Design review of a minibinder against a Flavobacteriales immunity protein

The target is an Immunity protein 35 domain-containing protein from Flavobacteriales.

Target sequence: MLTDQEMLAIAERYLKSRAEHFGGSDIEVVILTDLTIKKPYGNIYDYQSKEYILTGDFNKSLVGNAPFLVEKKTGRVVGFGTADFLESYVEDYENGKMTPSLDLYWYPDEDRFDYK

Starting binder sequence: GLIVVQFLYRNESGKRRSRRFIINLDVITPESIEKMLEMAERLEEKYGDTMSEEQKEMLKAFIEFLKELLQ

A model of the two together, with the target as the first chain:
């Protein structure tokens, strides 16, 4: 079982890898610890542009980003979608009903995005 | 504080989408409130008819909230 600190480190690596793999701009992001949701199975992290958080300049804000889960047992990351409320994706995950997507999962040890 | 506000709509292709606003009340500026207001009003104008009645009411309330912050 991973600690909160270990899951947070994985979350930071995930965001860096996601930016590299999916052509993110050079926007630096920060995890919003006040918005972290702790579950028995892992932690759900949210993030935003660091510059927006520090300055309040909404031109720097991300508006299409989605929270993600780091699983406590394995460190596997589950990317939630942007087509519904977070609570709907969390419910789907808990019921084993996640909709496949090419980047649904991220495997930290392999630095690999996958649909399964 | 941080406030998260999210709206669900359908785009031109009929695909479900969301728009998330994360509002940093500790540092927010009038210029940024104006930008958020512009984005929220465009969302209402362009996609308001695709939203549920609850989402329409929430978006109207959010627009009013942003307008009050500008005062």

Nothing here is measured experimentally: all structures and binding effects are computational predictions.

Step 1. The starting binder receives G to S at position 1 and S to G at position 18. The predicted effect is positive, and this design becomes the incumbent. Position 1, in a loop, has no lasting target contact either way. On strand 2, G18 keeps the main-chain hydrogen bond with target T82 but loses the serine's side-chain bond. Binder Q6 now bonds to the T82 backbone and binder R20 rests against T82. Glycine may make room for them, although neither mutation is tested alone.

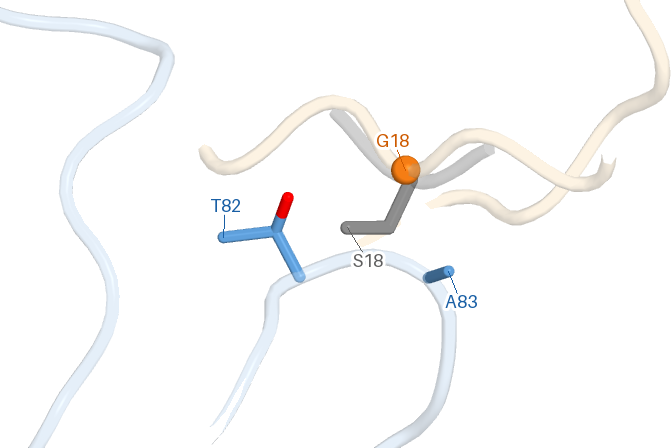
S to G at position 18, with the old side chain in gray, the new residue in orange and target T82 and A83 in blue. The close-ups each come from a single predicted structure, whose polar contacts are dashed; the text counts only contacts that most of the models share.

Step 2. G to T at position 18, with V to S at position 27, is predicted to weaken binding, so neither is kept. Threonine adds hydrogen bonds to the backbone of target T82 and D84, but binder Q6 loses its bonds to those same residues and binder L8 leaves D84. In the loop, serine gives up valine's packing against target T55 and G56. Either site could be responsible.

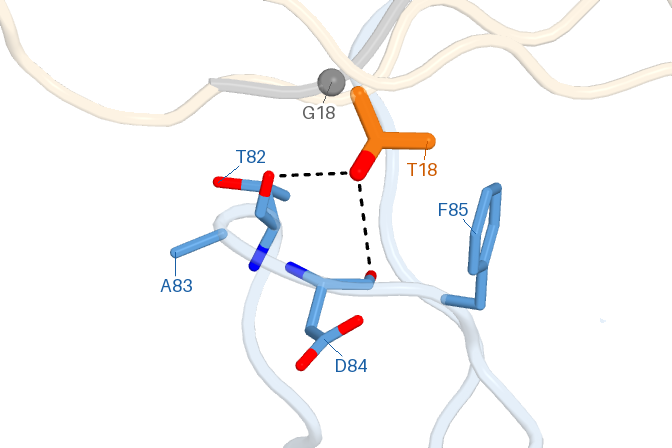
G to T at position 18, beside target T82, A83, D84 and F85.

Step 3. With L to F at position 8 and I to V at position 22, the modelled interaction gets weaker, and the incumbent stays. On strand 1, F8 reaches target A83 as well as D84 and F85. On strand 2, the shorter V22 packs against target Y52 instead of L32. Binder L2 and V4 also lose target L35, and binder Q6 its bond to target T82, losses that may outweigh the ring's extra reach.

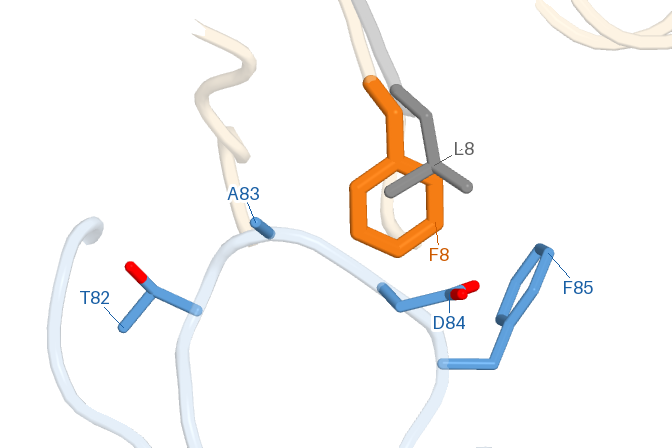
L to F at position 8, with target T82, A83, D84 and F85.

Step 4. I to P at position 22 is predicted to be deleterious and is dropped. Proline keeps the backbone hydrogen bond to target Y52 and sits against Y52 and F58, but does not reach target L32. Binder L2 and V4 again separate from target L35, suggesting that the aromatic contacts alone do not repay the loss of this leucine patch.

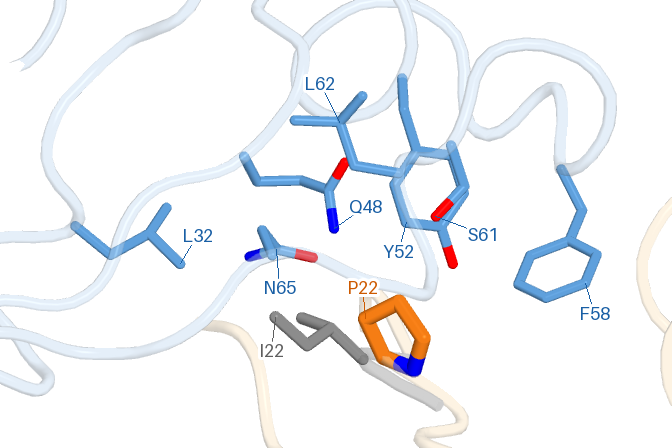
I to P at position 22, among target residues including L32, Q48, Y52 and F58.

Step 5. I to V at position 22, now alone, has a negative predicted effect, so isoleucine remains. Valine, shorter by a methyl group, trades target L32 for Y52 while its backbone bond survives, and binder R20 slips off target T82. This mutation could therefore account for the result of step 3.

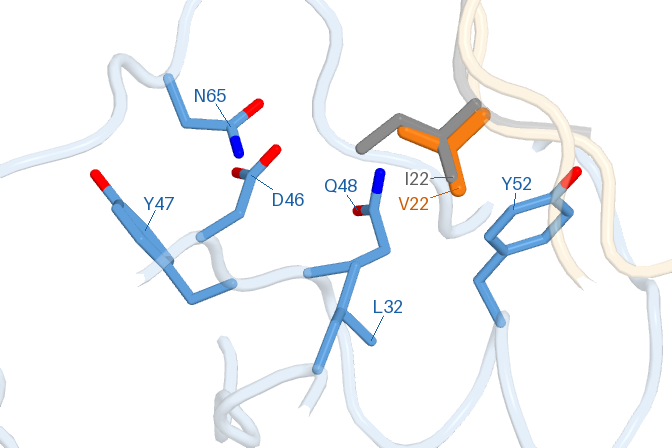
I to V at position 22, near target L32, Q48 and Y52.

Step 6. M to Y at position 39 is predicted to be neutral and is not adopted. Both side chains extend from helix 1 to target F58, and the aromatic ring finds no additional partner.

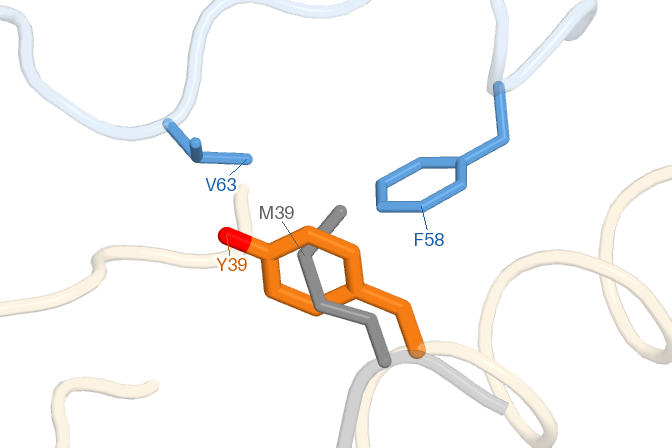
M to Y at position 39, with target F58 and V63.

Step 7. V to K at position 27 is predicted to strengthen binding and joins the incumbent. This loop residue shifts its packing from target T55 and G56 to L54 and T55. No salt bridge appears, so the benefit may come from lysine's long aliphatic stem reaching the leucine more than from its charge.

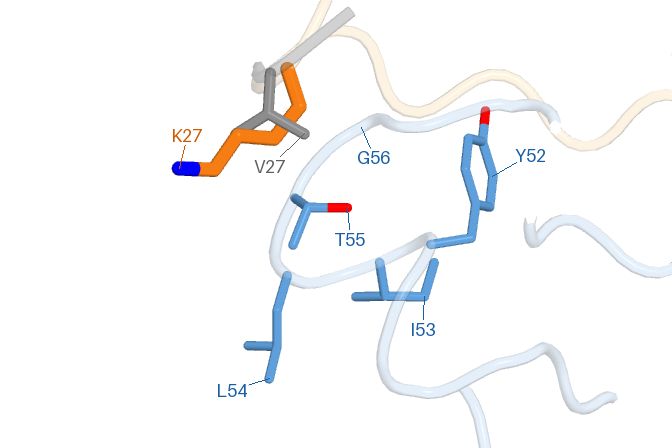
V to K at position 27, alongside target Y52 through G56.

Step 8. R to V at position 16 leaves the modelled interaction about unchanged, and arginine stays. On strand 2, a hydrogen bond to the backbone of target A83 gives way to nonpolar contact with that residue, while binder K27 gains a bond to the target L54 backbone. Either kind of contact with A83 seems acceptable.

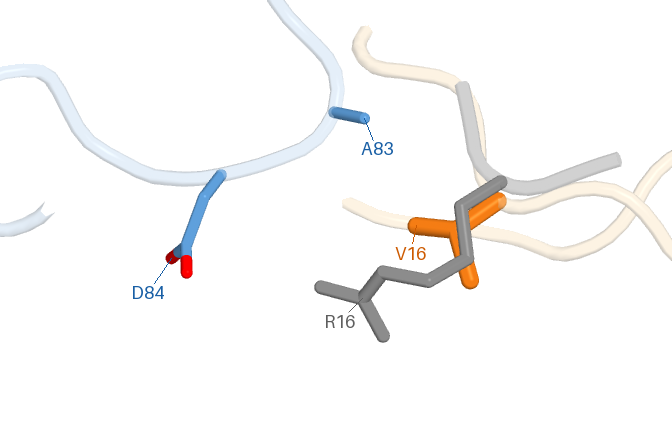
R to V at position 16, beside target A83 and D84.

Step 9. For L to F at position 2 with I to L at position 22, the predicted effect is neutral, and neither is retained. On strand 1, F2 adds target D34 to its contacts with L32, L35 and I53. Binder L22 keeps target L32, unlike valine or proline, and adds Q48 and Y52. Binder V4 loses target L35, which may offset the broader packing.

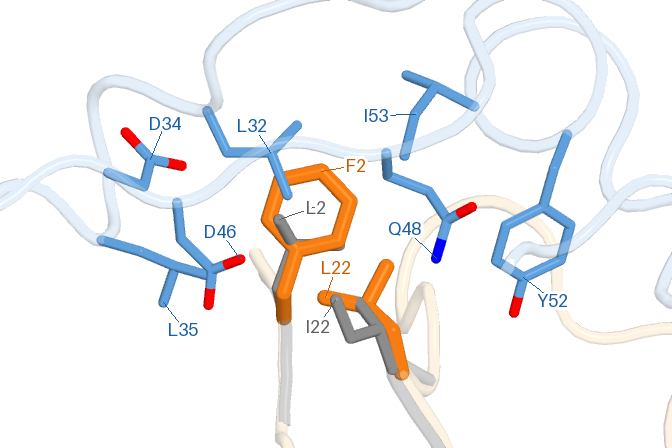
I to L at position 22 and L to F at position 2, with target L32, D34, L35, Q48, Y52 and I53.

Step 10. R to H at position 17 and Q to Y at position 55 are together predicted to be strongly deleterious and are discarded. Position 17, on strand 2, only grazes target T82 and A83 before and after, while Y55 on helix 2 gains packing against target F85. These contacts do not explain the loss.

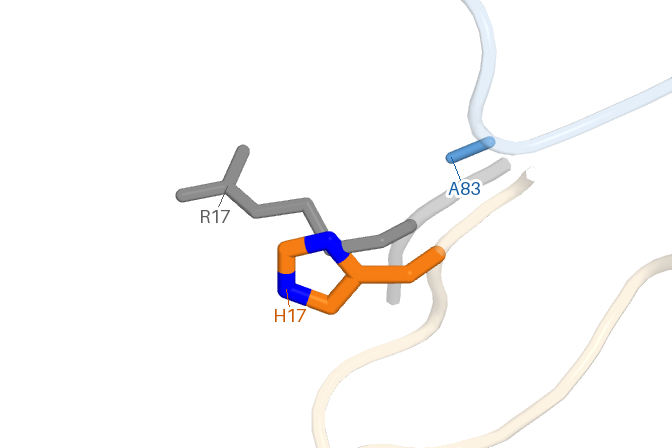
R to H at position 17, near target A83.

Step 11. R to K at position 20 makes little difference to predicted binding, so the incumbent stands. From strand 2, lysine preserves the salt bridge to target D46, the main-chain pairing with V63 and the bond to the N65 backbone. Packing against target P67 and T82 disappears, as does binder Q6's bond to T82. A long, positively charged side chain appears to matter more than that packing.

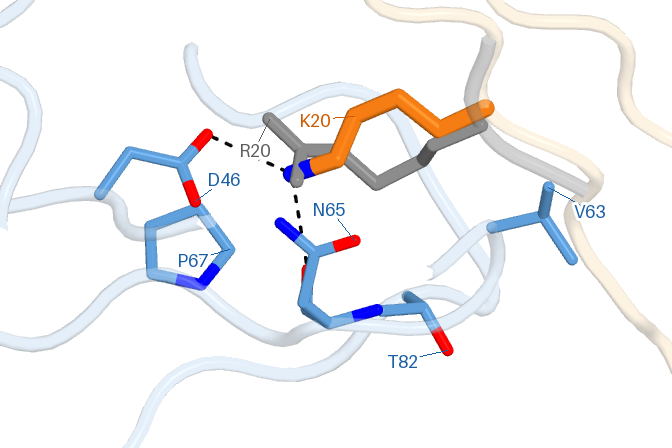
R to K at position 20, with target D46, V63, N65, P67 and T82.

Step 12. After N to W at position 24, the modelled interaction gets much weaker, and asparagine is kept. On strand 2, N24 lies against target Y52, bonds to it through its own backbone and uses its side chain to bond to the target I53 backbone. Tryptophan merely leans on I53, and binder K27 loses target T55. The bulky ring probably cannot fit where the small amide does.

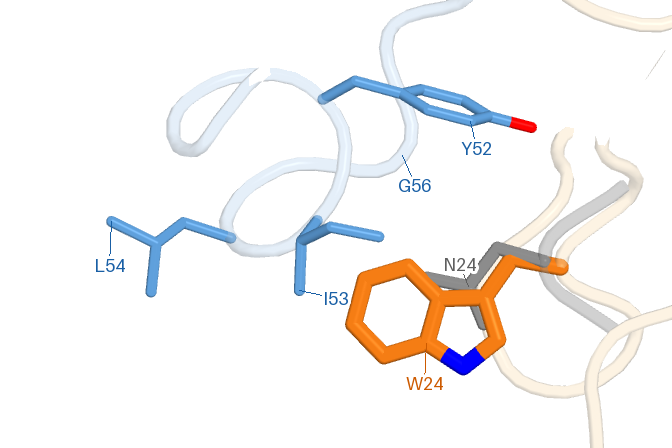
N to W at position 24, beside target Y52, I53, L54 and G56.

Step 13. Combining I to V at position 22 with S to A at position 32 has a strongly negative predicted effect, and both are dropped. V22 again misses target L32, and binder V4 loses target L35. On helix 1, serine and alanine alike only brush target G56 and F58, so the contacts leave it unclear why the penalty exceeds that of step 5.

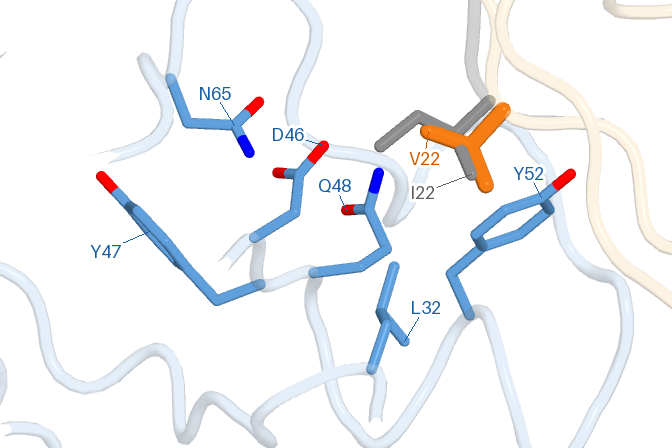
I to V at position 22, with target L32, D46, Q48 and Y52.

Step 14. L to R at position 8 plus M to Q at position 39 is predicted to be neutral and is not carried forward. R8 keeps the packing against target D84 and F85 and adds a salt bridge to D84. Q39 holds target F58 but loses V63, and binder R20's main-chain bond to V63 also goes. A gain and a loss may cancel, or both may be small.

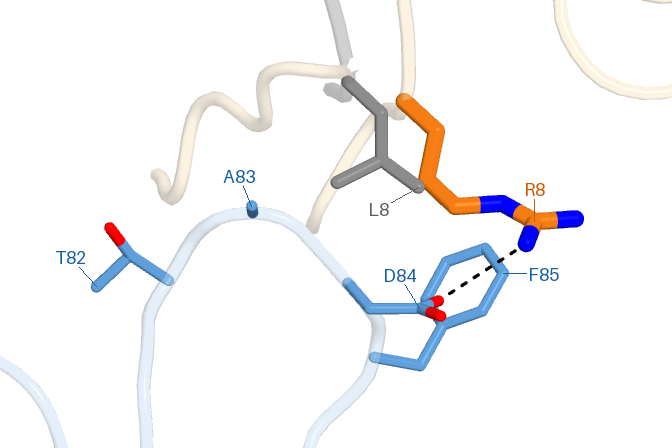
L to R at position 8, near target T82, A83, D84 and F85.

Step 15. N to Y at position 24 is predicted to weaken binding greatly and is rejected. Like tryptophan, tyrosine touches target I53 but forfeits the hydrogen bonds to Y52 and I53. Binder L2, R20 and K27 also lose target L32, T82 and T55 respectively, suggesting that a ring here disturbs the wider interface.

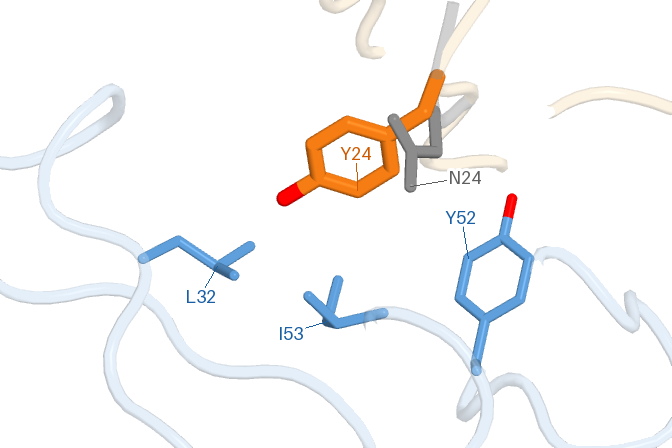
N to Y at position 24, with target L32, Y52 and I53.

Step 16. R to W at position 20 comes with I to A at position 23. The predicted effect is strongly negative, and the incumbent stays. The variant cannot be placed reliably on the target, so its contacts are unknown. Tryptophan cannot form the salt bridge to target D46, while binder I23, which hardly meets target Y52, may support the binder's own fold. Either could contribute.

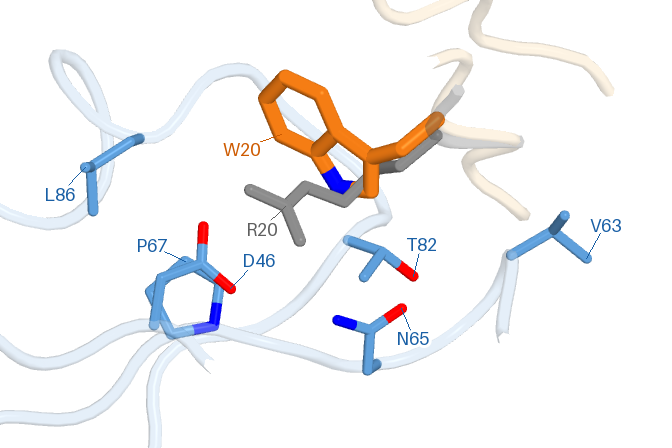
R to W at position 20, overlaid on the incumbent's pose, with target D46, V63, N65, P67 and T82.

Step 17. The modelled interaction under R to S at position 20 and N to L at position 24 gets much weaker, and neither is kept. S20 retains only the main-chain bond with target V63, losing D46, N65, P67 and T82. L24 packs against target Y52 and I53 without hydrogen bonding. Binder Q6 loses its bonds to the target backbone, and binder I22 leaves target L32. Lost polar anchoring is a likely cause, though the mutations' shares cannot be separated.

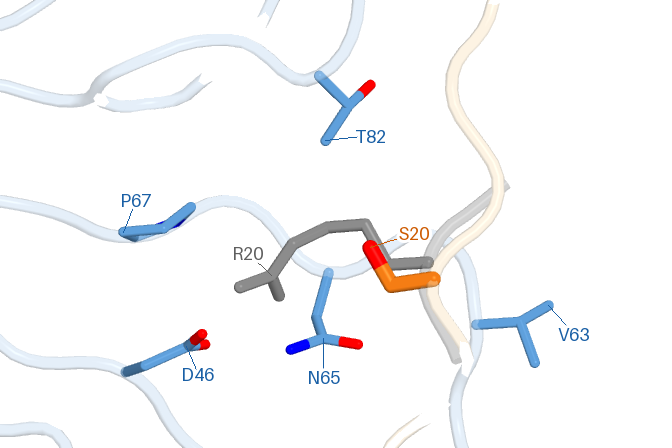
R to S at position 20, among target D46, V63, N65, P67 and T82.

Step 18. S to L at position 32, paired with Q to R at position 55, is predicted to be deleterious and is set aside. Both helical positions gain packing, against target F58 and F85 respectively. However, binder R19 and R20 lose contacts with target V63, and binder N24 loses its backbone bond to target Y52. The larger side chains may nudge strand 2 out of place.

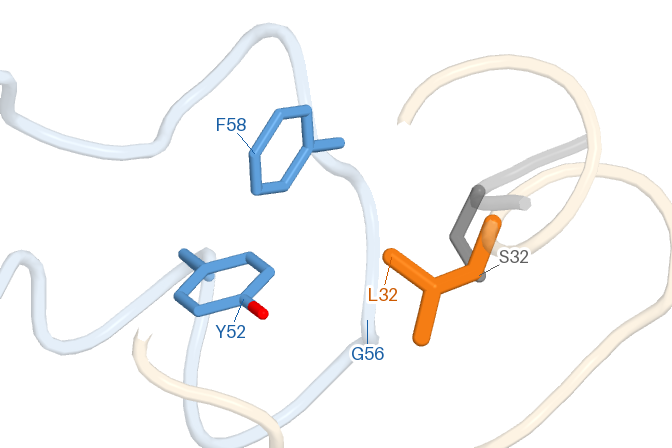
S to L at position 32, beside target Y52, G56 and F58.

Step 19. I to P at position 22 with K to Q at position 35 is predicted to strengthen binding, and both enter the incumbent. P22 exchanges target L32 for Q48, Y52 and F58. On helix 1, Q35 keeps lysine's packing against target F58 and N59 and adds hydrogen bonds to D57 and the F58 backbone. Binder R20 shifts its packing from target T82 to V63, and binder K27 bonds to the target L54 backbone. Proline alone is unfavorable in step 4, which points toward Q35, but glutamine is never tested alone and that earlier design lacks K27.

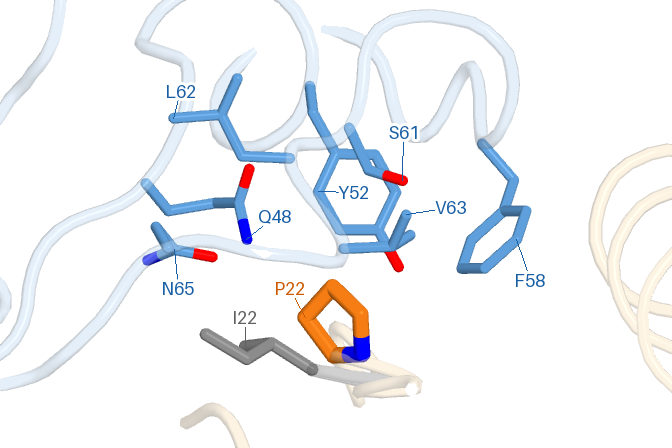
I to P at position 22, with target Q48, Y52, F58 and V63.

The best design carries the mutations of steps 1, 7 and 19, giving S1, G18, P22, K27 and Q35. Its interface is confidently modelled, and its predicted binding is far stronger than the starting binder's.

Final binder sequence: SLIVVQFLYRNESGKRRGRRFPINLDKITPESIEQMLEMAERLEEKYGDTMSEEQKEMLKAFIEFLKELLQ

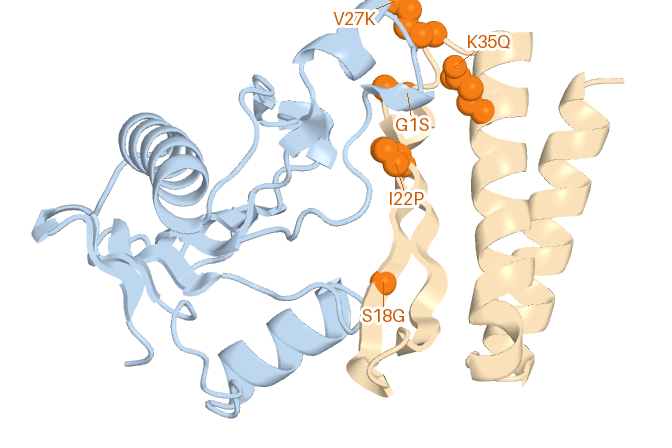
The final complex, with the target in pale blue, the binder in pale orange and side chains that differ from the start as orange spheres.

The predictions favor a binder anchored through strand 2, with its backbone bonded to target T82, V63 and Y52. Position 20 needs a long cation, R or K, for target D46. Position 24 favors asparagine, whose small amide reaches the target I53 backbone. Glycine appears to suit position 18, although it is only tested alongside another mutation. Position 22 accepts I or L reaching target L32, while proline is favored only in the design with Q35 and K27.

Around that strand, the predictions favor lysine at position 27 along target L54 and T55 and, less certainly, a hydrogen-bonding glutamine at position 35 beside target D57. Binder F21, M36 and M39 give target F58 a hydrophobic surround, and binder Q6 and L8 cover target D84 and F85. Positions 16 and 39 tolerate the alternatives tried. The changes to avoid are aromatic rings at position 24, valine at position 22 and, on evidence from paired mutations, removing the charge at position 20 or adding bulk at positions 32 and 55.